Fitting a nanobody to a DUF2513 protein

A tryptophan sits near the start of our target, a DUF2513 domain-containing protein from the Pseudomonas aeruginosa group. Its broad indole ring belongs to a binding site made of helices and loops, where leucines mix with charged residues.

The target sequence: MKRDWGLIRDLLEHLESLDFGQHWEARELPGHSREVVAYHLQLLSQAALIAGSLQHSWTGQEQWVAHHLTLAGHDLLDRLRQEPVAAAVPVRKRA

The starting nanobody: DVQLQASGGGSVQAGGSLRLSCVASQNLSDNTLLGWYRQVPGSQRERVALIVRGLAGYAGSVEGRFTISRDNAKNSIYLQMNNLKPEDSAVYYCRANDSNSYWGQGTQVTVSS

Folding the sequences together gives this model.
Amino acid sequence: MKRDWGLIRDLLEHLESLDFGQHWEARELPGHSREVVAYHLQLLSQAALIAGSLQHSWTGQEQWVAHHLTLAGHDLLDRLRQEPVAAAVPVRKRA
Amino acid sequence: DVQLQASGGGSVQAGGSLRLSCVASQNLSDNTLLGWYRQVPGSQRERVALIVRGLAGYAGSVEGRFTISRDNAKNSIYLQMNNLKPEDSAVYYCRANDSNSYWGQGTQVTVSS
């Protein structure tokens, strides 16, 4: 499965937006299947960027459930929001 | 302050490969967001690949062709670029982003038709 930084940022933003005590269940997002989304949540958890786990629903289906960002997850999202391209005018560097 | 030294650029025919290297002057935390960016004159600097805590990700235009990696023992990050296209021609910059943001000096990649 592909690793997609756009999706990773979107997931971190979704988790940042949760109110206290809420959780986010893996589901389809625009351009990404539920399975791809769950895969990315698993990767983020393995990297200690989010807290969450694979859980069983009352129907016995497995579902990835995310609870919150870790401190490292918050820091990563802050760094991803820092886009440097607008500050650089390459021609001016030589003047 | 962290200094980053980028190297490995050059001229190559379309379909060819290059490996860029970026060496840091000191150890970088696992939480440091490391990456490669590229810029064509007159355009905005574009994110190419990022890596943090072993998690790597790519821009869609390079997915499947480029691979970012990190060697903690050498304080280095790499960009393996395969199946290069003329559209990949740019100056490539490495970046280390933590509390501060540090940039390498850039290395030119030129891909001929």

Residues are numbered sequentially along each chain, without an antibody numbering scheme. Each variant mutates the running best, initially this nanobody, and is compared with it. All structures and outcomes here are computed predictions, and none has been tested at the bench.

Problem: Binder Leu55, in CDR2, rests against the target's Trp5, Ile8 and Leu43. Quick check on Leu55His: is the prediction a gain, a loss or a wash?

Solution: A loss, and the model finds no convincing way to dock the variant. The patch is oily, so a polar imidazole is probably a poor substitute for leucine.

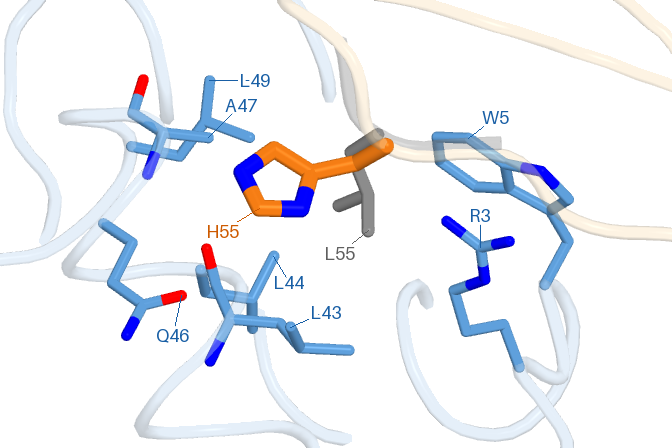
Leu55His laid onto the earlier pose near target Trp5, Leu43 and Leu49, with the old side chain gray, the new one orange and target residues blue. Only one of the repeated predictions is pictured each time, with dashes for its possible hydrogen bonds; the text counts only contacts that most of the models share.

Problem: Binder Leu50, also in CDR2, leans on the target's Trp5. What's the computed verdict on Leu50Met?

Solution: Unfavourable, with weaker predicted binding and no reliable pose. Methionine is hydrophobic too, but longer and more flexible, so leucine's compact, branched shape may be what suits this spot.

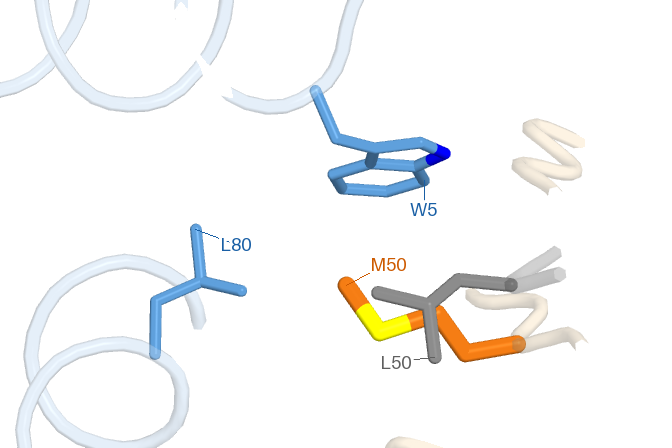
Leu50Met beside target Trp5 and Leu80.

Problem: In CDR1, binder Leu33 nestles against Leu76, Arg79 and Leu80 on a target helix. Would the Leu33Pro variant be expected to bind better or worse than the running best?

Solution: Worse, and its placement becomes uncertain. Proline has less reach than leucine and constrains the backbone, so it may both give up hydrophobic contact and distort the loop.

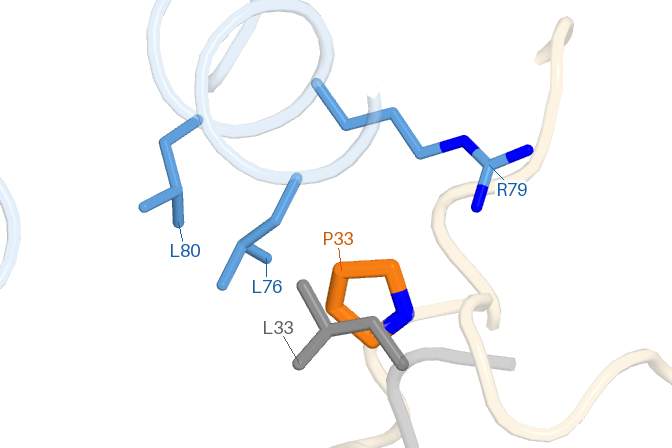
Leu33Pro with target Leu76, Arg79 and Leu80.

Problem: Back to binder Leu55 and its target neighbours Trp5, Ile8 and Leu43. Would Leu55Pro change the predicted binding?

Solution: Yes, it weakens it, leaving no trustworthy pose. Proline is nonpolar, but its ring folds back onto the backbone and probably cannot fill leucine's space. Together with histidine, it suggests that shape matters here as well as oiliness.

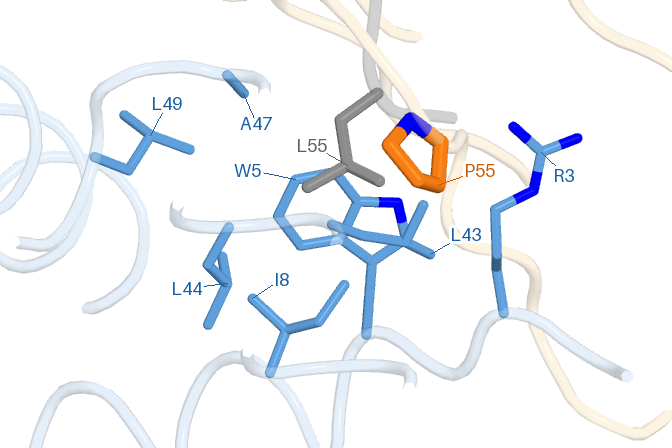
Leu55Pro laid onto the earlier pose, near target Trp5, Ile8 and Leu43.

Problem: Binder Asn97, in CDR3, lies against the target's Arg79. After Asn97Gln, how well is the binder predicted to bind?

Solution: Probably better than before. Gln97 still rests on Arg79 and now hydrogen-bonds to that residue's backbone and to target Gln82. The extra methylene seems to bring the amide within reach of these partners. Asn97Gln joins the running best.

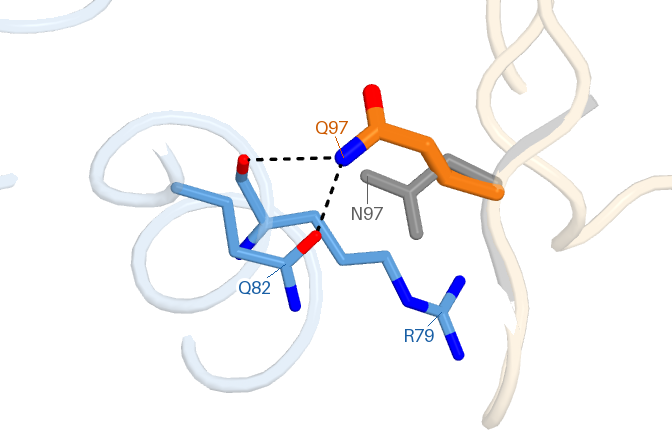
Asn97Gln with target Arg79 and Gln82.

Problem: Binder Arg53, in CDR2, hydrogen-bonds to the backbone of target Ala47 and touches target Leu49 and Ala72. Is the Arg53Ser variant predicted to bind less well than the running best, or at least as well?

Solution: Far less well, and the model cannot settle on a pose. Arginine offers a long stalk for packing and a tip that donates hydrogen bonds. Serine is probably too short for either job.

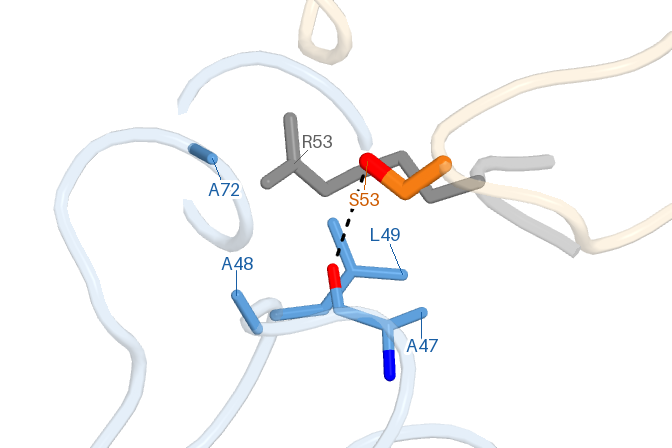
Arg53Ser near target Ala47, Leu49 and Ala72.

Problem: Binder Gly57, in CDR2, makes a backbone hydrogen bond to target Trp5. Does Gly57Val come out as a predicted gain, loss or wash?

Solution: A gain. Val57 keeps the bond and adds packing against target Arg3, Asp4 and Trp5, plausibly filling space that glycine leaves empty. Elsewhere, binder Arg47 is no longer close to the like-charged target Arg9, which may also help. Binder Leu50 loses a backbone bond to Trp5, and binder Leu55 loses touch with target Ile8. Gly57Val is carried forward.

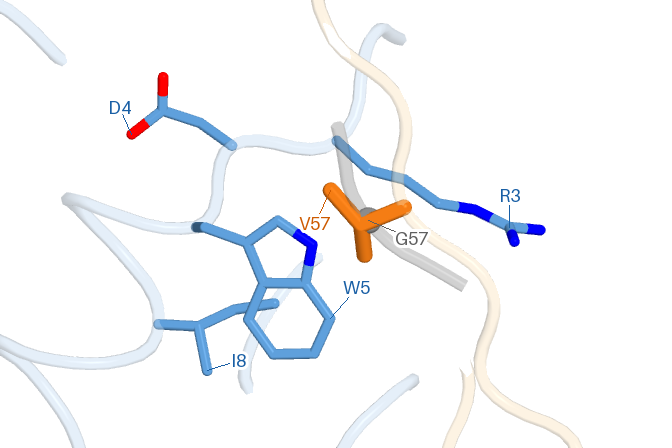
Gly57Val with target Arg3, Asp4, Trp5 and Ile8.

Problem: Binder Val57 now sits against target Arg3, Asp4 and Trp5, with its backbone bonded to Trp5. What's the model's verdict on Val57Ser?

Solution: Strongly unfavourable, with much weaker predicted binding. Ser57 stays against Trp5 and even adds hydrogen bonds to it, but the packing on Arg3 and Asp4 is gone. Since valine beats both glycine and serine, nonpolar bulk appears to be worth more here than extra polar contacts.

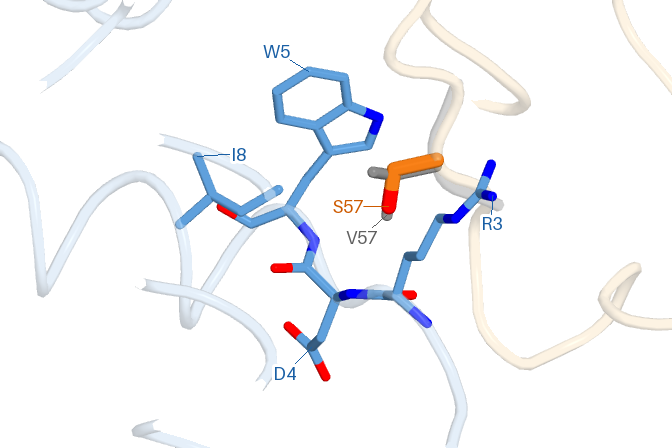
Val57Ser with target Arg3, Asp4, Trp5 and Ile8.

Problem: Next door in CDR2, binder Tyr58 only grazes target Arg3. Should Tyr58Ser bind better or worse than the running best, according to the model?

Solution: Better. Ser58 has just as faint a contact with Arg3, so the interface contacts don't explain the result. Tyr58Ser joins Asn97Gln and Gly57Val in the running best.

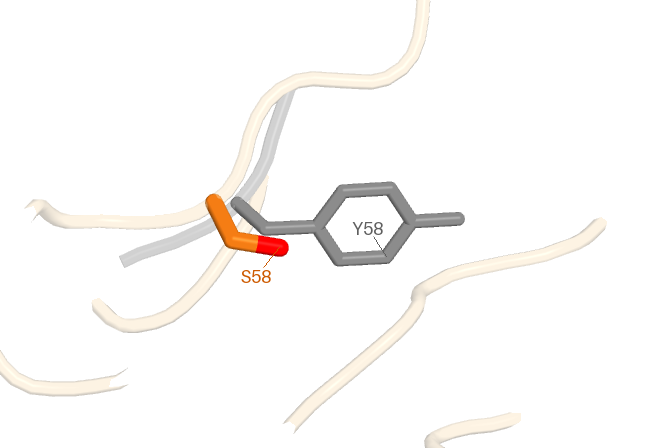
Tyr58Ser, with no target residue close enough to be drawn.

Problem: Binder Arg53 still bonds to the backbone of target Ala47 and lies along target Leu49. Would Arg53Lys make any difference to the computed binding?

Solution: Yes, it comes out weaker. Lys53 packs against target Ala47, Leu49 and Ala72, but the hydrogen bond disappears. Lysine keeps the charge and much of the length, which may be why it costs less than serine did, yet the bond seems to need arginine's guanidinium group.

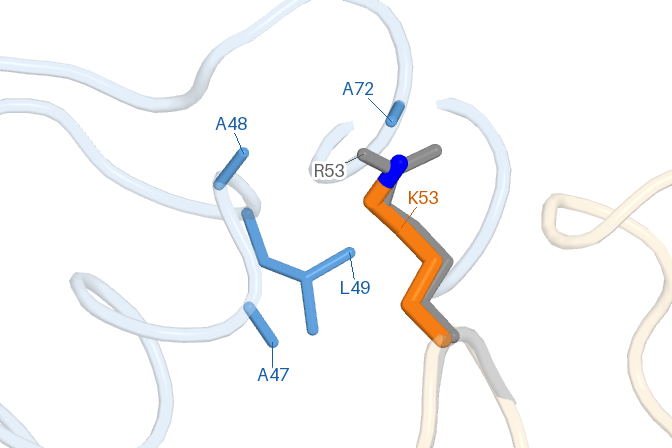
Arg53Lys with target Ala47, Leu49 and Ala72.

Problem: In the running best, binder Arg95 in CDR3 hydrogen-bonds to the backbone of target Glu83. How well is the binder expected to bind after Arg95Met?

Solution: Probably less well than before. Met95 cannot donate that bond and merely brushes target Pro84. Binder Gln97 also loses its bond to the backbone of target Arg79. A salt bridge appears between binder Arg47 and Glu83, but apparently does not compensate.

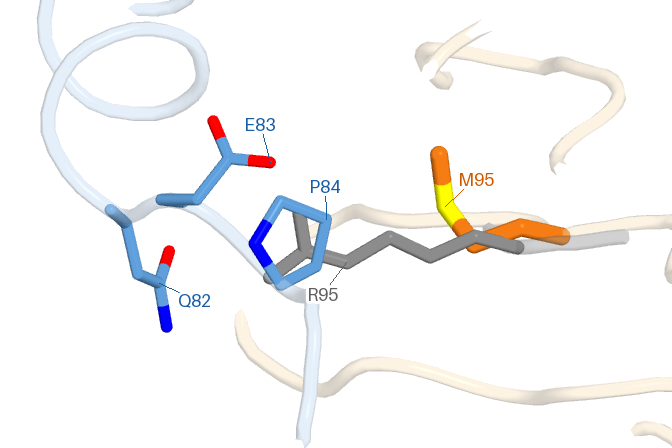
Arg95Met near target Gln82, Glu83 and Pro84.

Problem: Arg95Tyr puts an aromatic ring in place of the same binder arginine, the partner of target Glu83's backbone. Is this variant predicted to bind less well than the running best, or at least as well?

Solution: Much less well. Tyr95 settles against target Pro84, binder Arg47 bridges to Glu83, and binder Arg53 gains contact with target Ala72. As with methionine, though, the bonds from position 95 to Glu83 and from binder Gln97 to target Arg79 both vanish. Added packing seems a poor trade for this polar network.

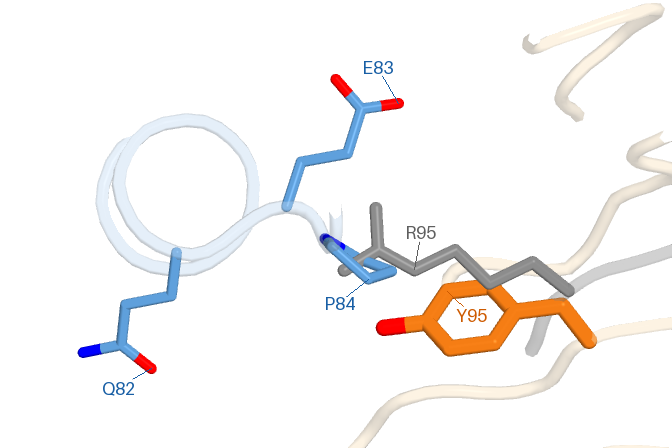
Arg95Tyr near target Gln82, Glu83 and Pro84.

Problem: Binder Ser99, in CDR3, sits at the fringe of target Arg79. Gain, loss or wash: what is predicted for Ser99Asn?

Solution: A wash. Asn99 is just as marginal to Arg79, so one small polar residue probably serves as well as the other. The running best keeps serine.

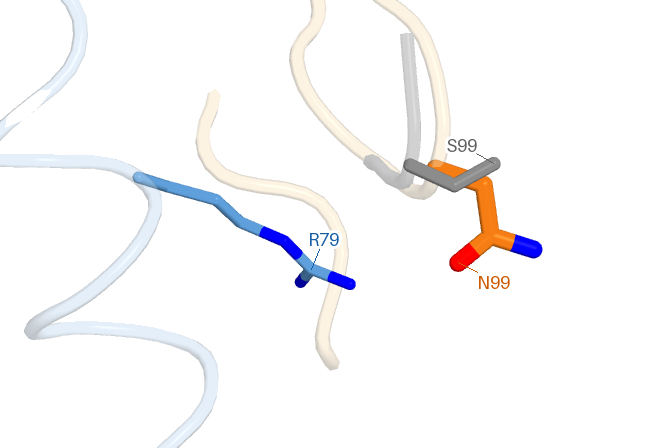
Ser99Asn near target Arg79.

Problem: Binder Leu55 now has target Leu43 as its packing partner. What's the predicted verdict on Leu55Tyr?

Solution: Very unfavourable, with much weaker modelled binding. Tyr55 touches target Ile8, Leu43, Leu44 and Leu49 and hydrogen-bonds to target His40, but the whole pose shifts. Binder Arg47 and Ala59 move onto target Trp5, while binder Ala56 loses its backbone bond to target Arg3 and binder Val57 comes away from Arg3 and target Asp4. The ring may be too large to fit without displacing its neighbours. Like histidine and proline, it seems a poorer match than leucine.

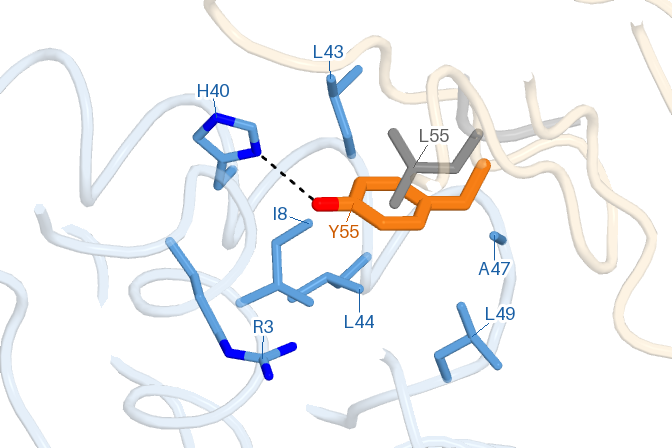
Leu55Tyr among target Ile8, His40, Leu43, Leu44 and Leu49.

Problem: Binder Gln97 rests on target Arg79 and hydrogen-bonds to its backbone and to target Gln82. Would Gln97Leu be expected to bind better or worse than the running best?

Solution: Worse. Leu97 keeps the packing on Arg79 but makes no hydrogen bonds, and binder Tyr37 loses contact with target Pro84. Asparagine has the amide and leucine has bulk, but glutamine's combination of amide and reach appears to be what counts.

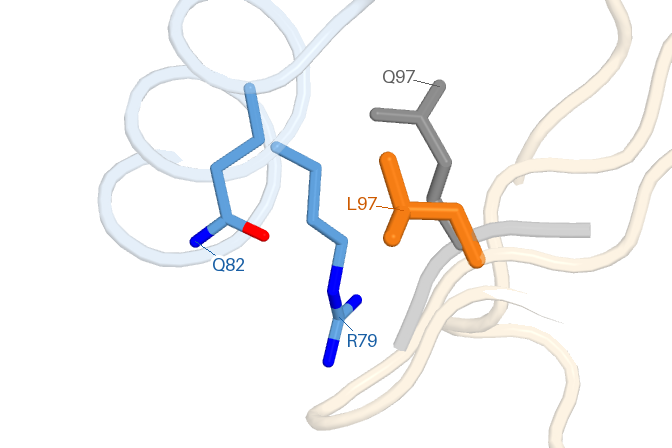
Gln97Leu with target Arg79 and Gln82.

Problem: Arg95Asp reverses the charge of the binder residue that bonds to target Glu83's backbone. Would it leave the predicted binding any different?

Solution: Yes, far weaker, with no credible pose. Aspartate is short, cannot donate to a backbone carbonyl, and may be repelled by the acidic Glu83. With methionine and tyrosine, it points to a preference for a long, positively charged donor.

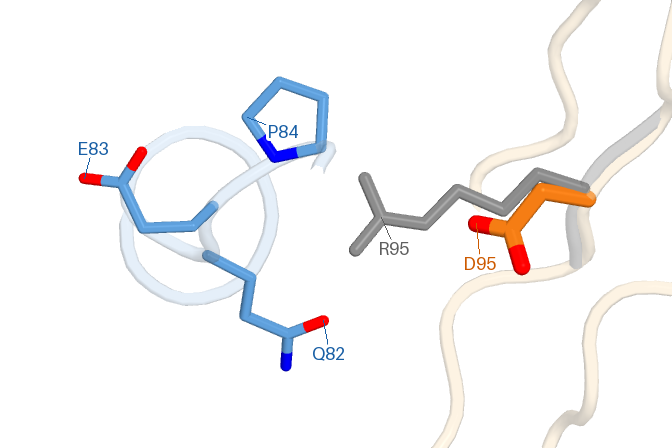
Arg95Asp laid onto the earlier pose, near target Gln82, Glu83 and Pro84.

The best design overall carries Gly57Val, Tyr58Ser and Asn97Gln. It is predicted to bind far better than the starting nanobody, although the model is only moderately confident of its interface.

The final sequence: DVQLQASGGGSVQAGGSLRLSCVASQNLSDNTLLGWYRQVPGSQRERVALIVRGLAVSAGSVEGRFTISRDNAKNSIYLQMNNLKPEDSAVYYCRAQDSNSYWGQGTQVTVSS

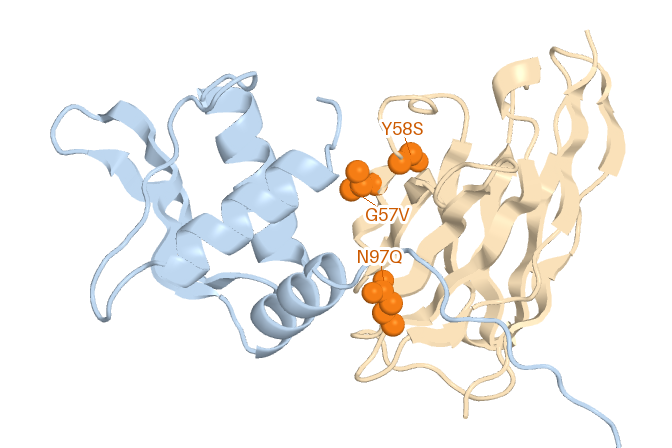
The final complex, with the target pale blue, the binder pale orange and the side chains that differ from the start as orange spheres.

So what does this target want from a binder? On its hydrophobic surfaces, the predictions favour branched aliphatic side chains: binder Leu50 and Val57 around target Trp5, Leu55 against target Leu43, and Leu33 against target Leu76, Arg79 and Leu80. Around those, they favour long side chains that can hydrogen-bond to the target's backbone: binder Arg53 to Ala47, Arg95 to Glu83, and Gln97 to Arg79, with Gln97 also reaching the target's Gln82. At the binder's fringe, serine is preferred to tyrosine at 58, for unclear reasons, and serine or asparagine serves at 99.

The predictions argue against proline at binder positions 33 and 55, histidine or tyrosine at 55, methionine at 50, and glycine or serine at 57. They also disfavour trading Arg53, Arg95 or Gln97 for side chains that lose those backbone bonds, even when the replacement keeps the charge or adds packing.